The target is an EVE domain-containing protein from a Dehalococcoidia bacterium, possibly just one domain of it. Its binding site is mostly helical, with nearby loops contributing, and the binder is a nanobody.

Target sequence: MKSSPDQKPHCYFAVFGNPHTPGHVHVEEGGYGHKNLPEDLLQGDLLLLYCTGTYAKYQRSVPGFGIVSEVSKEFKKFKYDYFPFKIPLPLEYIRFQLTNQDLDKLSNIRFDSYWFFRISNESFSSVMRGALLSSNKNVF

Starting nanobody: QVQLQESGGGLVQPGGSLRLSCAASGTILSYFANGWYRQAPGKERELVASINSNGRTRYAESVEGRFTISRDNVKNTLYLQMNSLKPEDTAMYYCRDPLTGSWGQGTQVTVSS

Folding the sequences together gives this model.
């Protein structure tokens, strides 16, 4: 029996606070440690990389997305390849794109324990569709 | 540069209907999420309705069942159909592109006997 068919990647929202706080990182660095690393996080999974209001450069926005390249459950760390958007996606745009369930989860990010959570493929695809199409100037 | 121009406001009696339009240039509305906001005198702007890039709509509780947001991709225009209007719907109505933060100039809706 051959291995199962290709797994669909899971999608996550990963939250970044002020990168000058000890233990925090810049979103472009492509990884960090997190005590609440999702149990189901795997290489190839997709990330929306959200920067909070304390992240001055990207205040309340998603400047890019990530593709998970390495997961260490033992050390509670992961790495990802970073793909910037042409412009950082503002929180208001993100809120319009998320499903109601994922929007509800986003309301809890004021608590650090909610800074890495699963989102639906619908939410991820909605954000990506607008972001990718907006990166090209449209002359129609 | 994204530009948004609202139209279709006016004076109507309670129970009446209006259709607001927001013509967009410098962007393609069907690619993004867009919303209608309103601001009554002395109050903060509030989200009335939104439509995302997949066409999913959301409404404020106060207007659900009476208002319908839609988008015409050929005309690149966002609409708000407002039925069963009440005096409480009196406000300046704005369309907004949250990706760029652009606002239109607004169109006044006044519901009065």
């Amino acid at each position: 029996m051959k291995s199962s068919p290709d797994q669909k990647p899971h999608c996550y929202f990963a939250v970044f606070g002020n990168p000058h706080t000890p233990g925090h990182v810049h979103v472009e660095e492509g990884g960090y440690g997190h005590k609440n690393l999702p149990e189901d996080l795997l290489q190839g999974d997709l990330l929306l990389l959200y920067c909070t209001g304390t992240y001055a450069k990207y205040q309340r926005s998603v400047p890019g997305f990530g593709i998970v390249s390495e997961v260490s459950k033992e050390f509670k760390k992961f790495k990802y390849d970073y793909f910037p958007f042409k412009i950082p996606l503002p929180l208001e745009y993100i809120r319009f794109q998320l499903t109601n369930q994922d929007l509800d989860k986003l309301s809890n990010i004021r608590f650090d324990s909610y800074w890495f959570f699963r989102i639906s493929n619908e939410s991820f695809s909605s954000v990506m569709r607008g972001a990718l199409l907006s990166s090209n100037k449209n002359v129609f | 540069q994204v530009q948004l121009q609202e139209s279709g406001g006016g004076l109507v009696q309670p129970g009446g209907s209006l259709r607001l339009s927001c013509a967009a240039s410098g962007t393609i509305l069907s690619y993004f999420a867009n919303g209608w906001y309103r601001q009554a005198p002395g109050k903060e702007r509030e989200l009335v309705a939104s439509i995302n890039s997949n066409g999913r709509t959301r409404y404020a509780e106060s207007v659900e069942g009476r208002f319908t947001i839609s988008r015409d991709n050929v005309k690149n225009t966002l609409y708000l159909q407002m039925n069963s209007l009440k005096p409480e719907d009196t406000a300046m109505y704005y369309c907004r592109d949250p990706l760029t933060g652009s606002w239109g100039q607004g169109t006044q809706v006044t519901v009065s006997s």

On the target, the site includes Glu92, Tyr93, Phe96, Gln97 and Asn100 in one stretch, and Glu122, Ser126 and Arg129 in another. Numbering runs sequentially along each chain, without an antibody scheme. All structures and outcomes here are computed, not measured. Each variant is made from the baseline, the best design so far, and compared with it.

What does N34F do in CDR1, where the binder's Asn34 only grazes the target's Phe96? The modelled interaction gets stronger, and the edit is kept. Phe34 is just as marginal a contact, but the binder's Phe32 and Ala33 now reach the target's Tyr93, and Ala33 also meets Gln97. The benefit is probably indirect, through better seating of the loop.

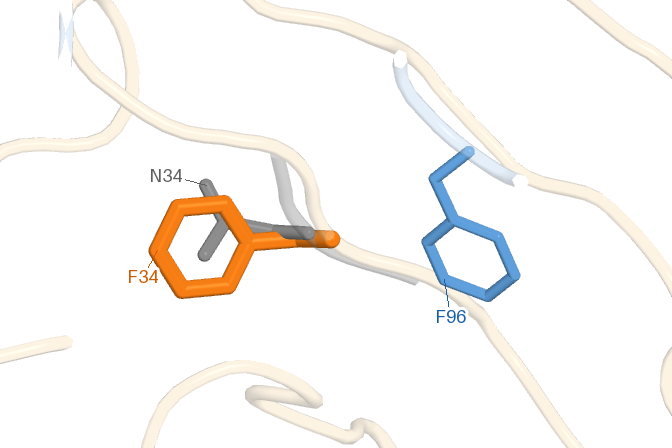
N34F near the target's Phe96, with the old side chain gray, the new one orange and target residues blue. Only one of the repeated predictions is pictured each time, with dashes for its possible hydrogen bonds; the text goes by what most predictions agree on, which may be fewer bonds.

What happens with Y31E and S53R together, when the binder's Tyr31 rests on the target's Leu133 and Ser53, in CDR2, hydrogen-bonds to Gln97? The modelled interaction gets much weaker. Glu31 still touches Leu133, but Arg53 loses the Gln97 bonds and lies against the target's Arg129. Repulsion between the arginines is a plausible cause, though the edits cannot be separated.

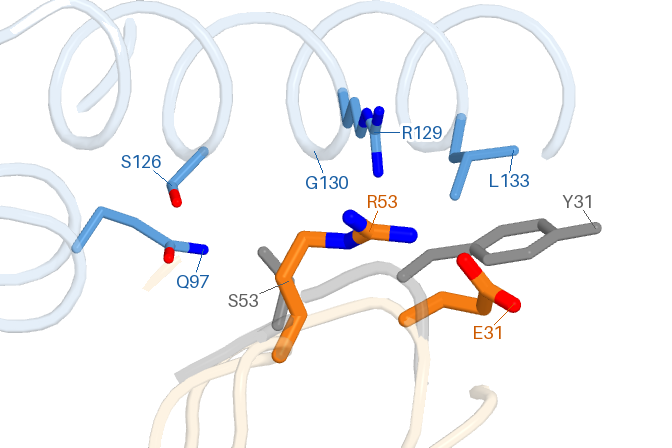
S53R and Y31E with the target's Gln97, Ser126, Arg129, Gly130 and Leu133.

In CDR3, Pro98 nestles against the target's Glu92, Tyr93 and Phe96. How does P98F fare? It weakens the modelled interaction. The new ring touches the same residues, but the binder's Ala33 and Tyr37 come away from the target's Phe96, suggesting that the bulk displaces neighbouring contacts.

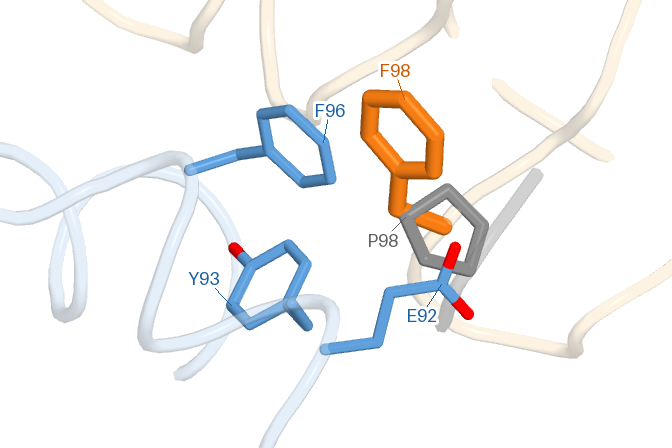
P98F beside the target's Glu92, Tyr93 and Phe96.

The binder's Gly35 lies at the edge of contact with the target's Phe96. What follows from G35Y? The modelled interaction becomes far weaker. No reliable binding arrangement emerges, perhaps because there is no room for a ring where glycine had no side chain.

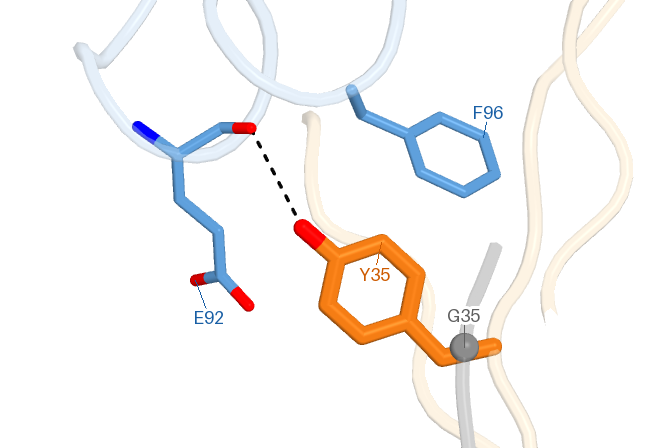
G35Y near the target's Glu92 and Phe96.

How does P98L affect the spot where the binder's proline meets the target's Glu92, Tyr93 and Phe96? The modelled interaction is weaker. Leucine retains only Phe96, and the binder's Ala33 loses Phe96 and Gln97, as it does with P98F. Proline's compact, rigid ring seems to fit better than either larger side chain.

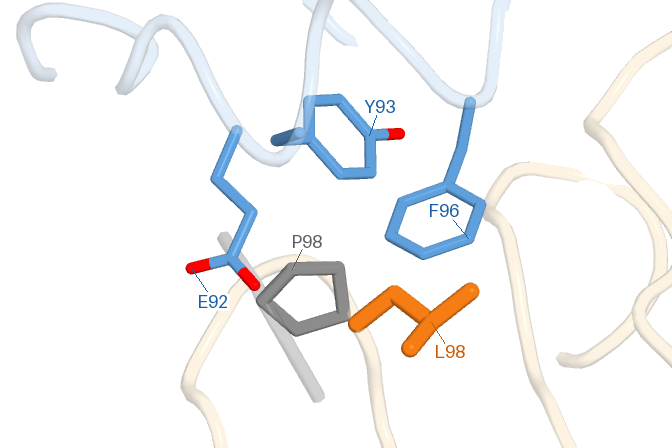
P98L beside the target's Glu92, Tyr93 and Phe96.

What about G35R, at the binder glycine that skims the target's Phe96? The modelled interaction weakens sharply. Again the nanobody's placement is uncertain. Since an aromatic and a charged side chain fare alike, size is the likely problem.

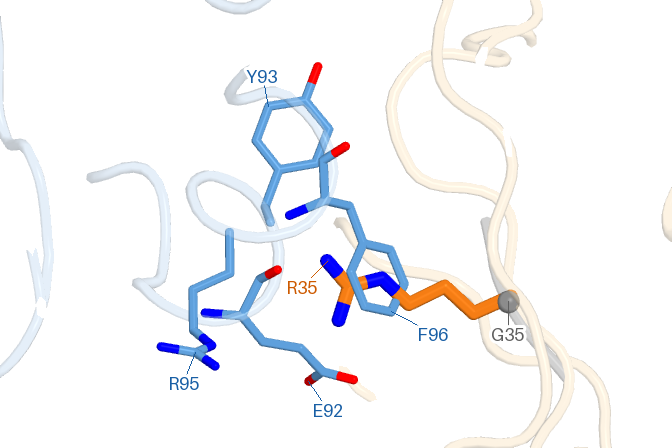
G35R, overlaid on the baseline's pose, with the target's Glu92, Tyr93, Arg95 and Phe96.

In CDR2, Asn52 lies against the target's Gln97 and hydrogen-bonds to its backbone. What does N52R bring? It makes the modelled interaction much weaker. Arg52 bonds to the backbone of Gln97 and Leu98 and forms a salt bridge with Glu122, but the binder's Ser53 and Asn54 lose hydrogen bonds to Gln97 and Ser126, respectively. The long side chain apparently costs its neighbours more than it adds.

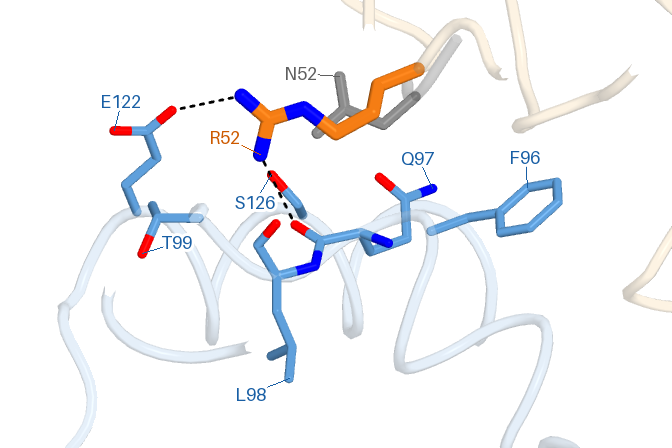
N52R among the target's Phe96, Gln97, Leu98, Thr99, Glu122 and Ser126.

The binder's Arg56 touches the target's Thr99 and pairs with Glu122, while its Arg96, in CDR3, pairs with Glu92. What is the effect of R56Y with R96G? The modelled interaction is far weaker, and no dependable pose is found. Removing both salt bridges may explain this, as may glycine loosening CDR3, but neither edit can be blamed alone.

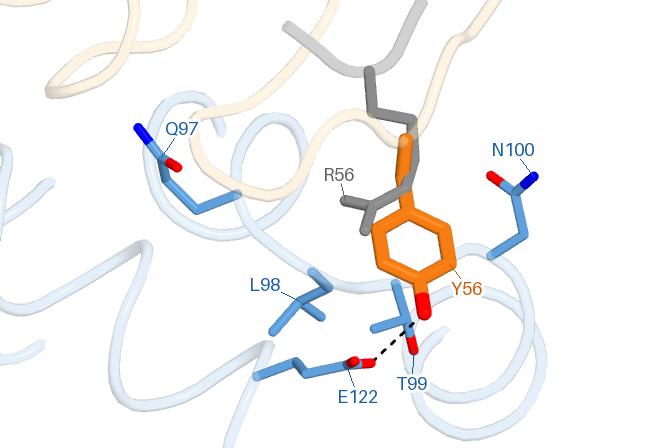
R56Y with the target's Gln97, Leu98, Thr99, Asn100 and Glu122.

The binder's Arg58 hydrogen-bonds to the target's Asn100 and to the backbone of Arg95 and Leu98, and leans on Leu103. How does R58N compare? The modelled interaction gets weaker. Asn58 merely brushes Asn100, and is probably too short to reach the rest.

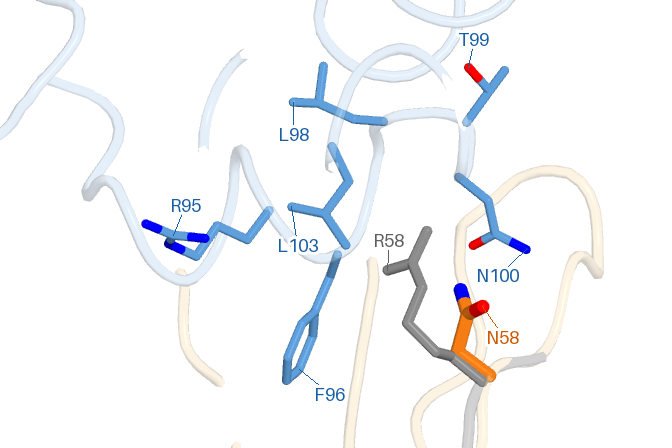
R58N with the target's Arg95, Phe96, Leu98, Thr99, Asn100 and Leu103.

What does A33P do in CDR1, where alanine sits against the target's Tyr93, Phe96 and Gln97? The modelled interaction strengthens, and this variant becomes the baseline. Pro33 keeps those partners while the loop's contacts shift: the binder's Tyr31 gains a backbone hydrogen bond to the target's Arg129 and Ile28 reaches Phe140, though Phe32 leaves Tyr93 and Gly130. Proline may hold the loop in a favorable shape.

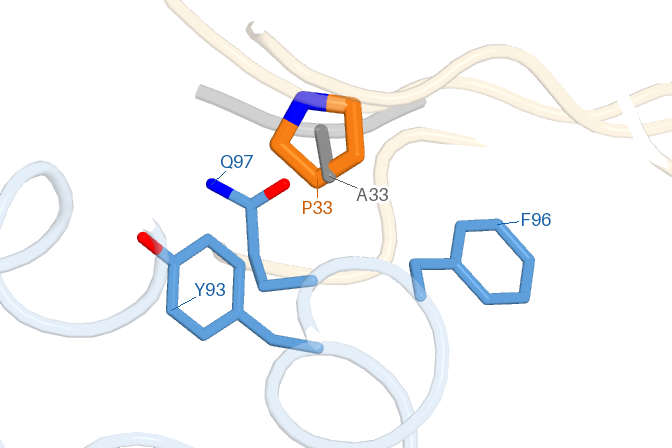
A33P against the target's Tyr93, Phe96 and Gln97.

The binder's Pro33 now covers the target's Tyr93, Phe96 and Gln97, and Asn54 hydrogen-bonds to Ser126. What comes of P33I with N54T? The result is a much weaker modelled interaction. Ile33 misses Gln97, Thr54 no longer bonds to Ser126, and the binder's Tyr31 and Ser53 lose backbone hydrogen bonds. Lost rigidity, lost polar reach or both could be responsible.

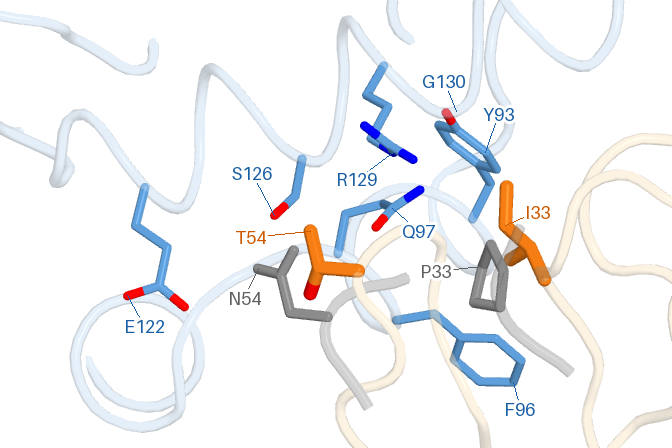
P33I and N54T with the target's Tyr93, Phe96, Gln97, Glu122, Ser126, Arg129 and Gly130.

How does R58H change things, given the binder arginine's contacts with the target's Arg95, Leu98, Asn100 and Leu103? The modelled interaction weakens greatly. Histidine keeps all but the Arg95 backbone bond, yet the binder's Ser53 loses its bonds to Gln97, and Tyr31 its bond to Arg129. The shorter side chain may make its contacts only by shifting the nanobody.

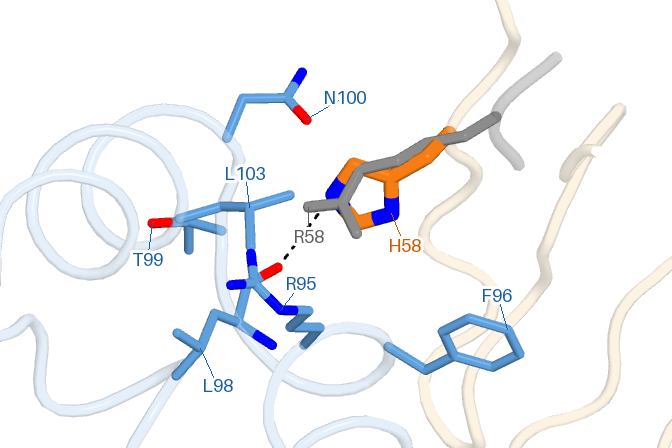
R58H with the target's Arg95, Phe96, Leu98, Thr99, Asn100 and Leu103.

In this baseline, the binder's Asn52 has only glancing contact with the target's Phe96 and Gln97. What does N52M do? It leaves the modelled interaction weaker. Methionine settles on Gln97, but the binder's Asn54 loses its bond to Ser126, as it does with N52R. Long side chains here seem to unsettle CDR2.

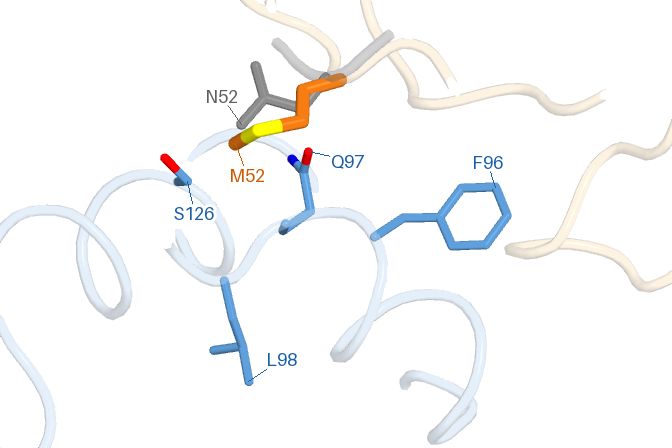
N52M near the target's Phe96, Gln97, Leu98 and Ser126.

The binder's Arg56 pairs with the target's Glu122 and bonds to the backbone of Phe96 and Leu98, while Gly101, in CDR3, has no lasting contact. What happens with R56L and G101Q? The modelled interaction gets stronger, and both edits are carried forward. Leu56 rests on the target's Asn100, Gln101 reaches Pro90, and the binder's Asn52 takes up a bond to the Phe96 backbone. Either edit may supply the gain, but the Glu122 salt bridge appears dispensable in this combination.

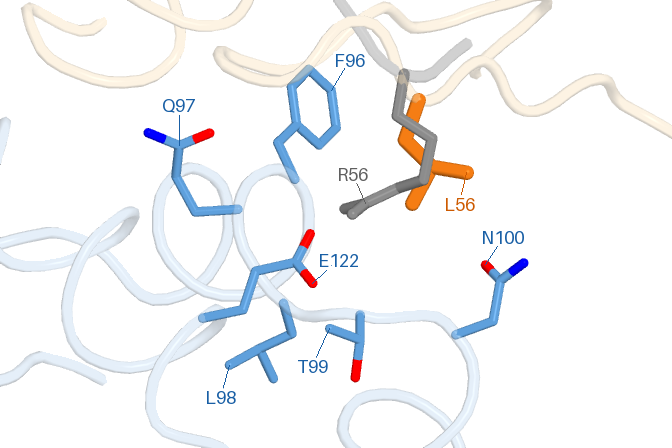
R56L with the target's Phe96, Gln97, Leu98, Thr99, Asn100 and Glu122.

In CDR1, Gly26 and Ile28 both just skirt the target's Phe140. How do G26I and I28V fare together? The modelled interaction weakens. Ile26 lies against Phe140, but Val28 has no consistent partner, and the binder's Tyr31 and Ser53 lose contacts with the target's Arg129. The peripheral gain may come at the price of a shifted loop, through either edit.

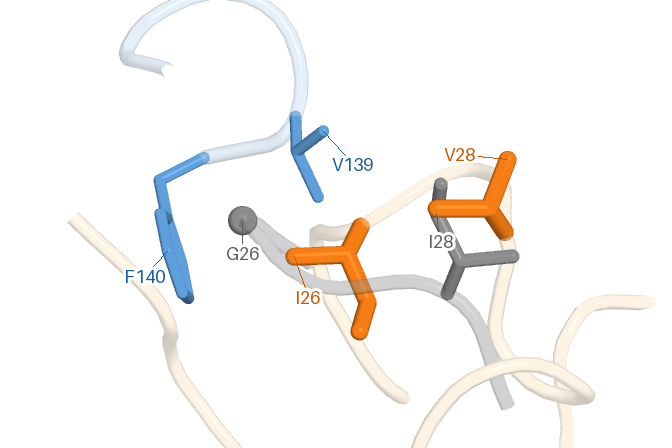
G26I and I28V near the target's Val139 and Phe140, with the old binder overlaid on the new pose.

What does R58K do where the binder's arginine engages the target's Arg95, Leu98, Asn100 and Leu103? The modelled interaction becomes far weaker. Lysine keeps the charge, the backbone bonds and the Leu103 contact, and adds a bond to the Phe96 backbone, but loses Asn100. Together with R58N and R58H, this suggests that both arginine's length and its broad hydrogen-bonding tip matter.

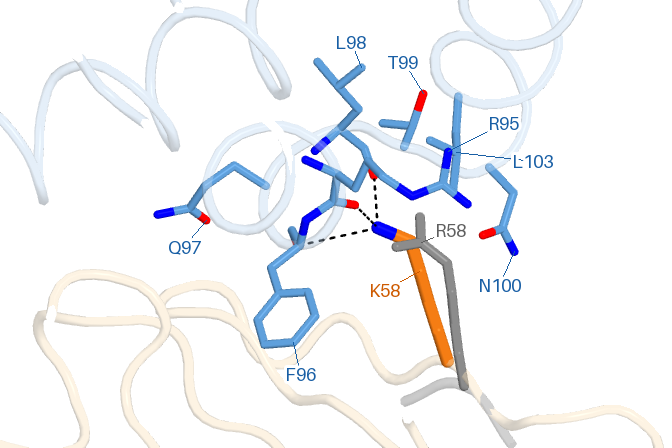
R58K with the target's Arg95, Phe96, Gln97, Leu98, Thr99, Asn100 and Leu103.

The best design overall carries A33P, N34F, R56L and G101Q. Its modelled interaction is much stronger than the starting nanobody's, and its interface is predicted with confidence.

Final nanobody: QVQLQESGGGLVQPGGSLRLSCAASGTILSYFPFGWYRQAPGKERELVASINSNGLTRYAESVEGRFTISRDNVKNTLYLQMNSLKPEDTAMYYCRDPLTQSWGQGTQVTVSS

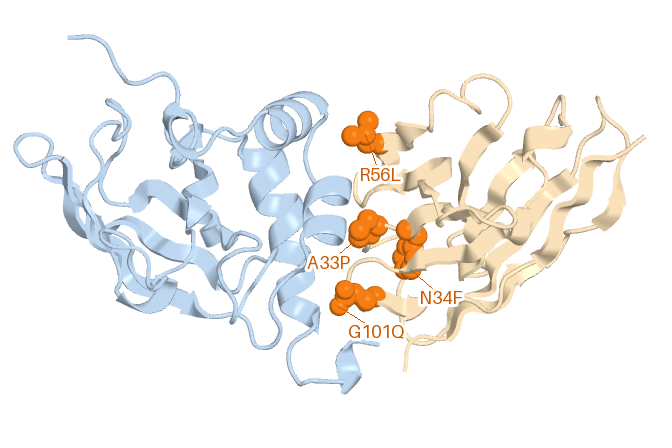
The final complex, with the target pale blue, the binder pale orange and side chains that differ from the start as orange spheres.

The predictions favor a binder that covers the target's Tyr93 and Phe96 with compact side chains: prolines at 33 and 98, supported by Leu47, Ser50 and Leu99, with Phe34 helping indirectly. Around this patch, they favor Arg58 bonding to the target's backbone and Asn100, and short polar residues at 52 to 54 facing Phe96, Gln97, Glu122 and Ser126. The binder's Arg96 and Tyr37 hold the target's Glu92, though neither is tested alone, and Leu56 with Gln101 is favored as a pair.

The predictions disfavor bulk at binder positions 35 and 98, long side chains at 52, and every tested replacement of Arg58. Positive charge beside the target's Arg129 is also suspect. Above all, they favor contacts that are added without dislodging the hydrogen bonds nearby.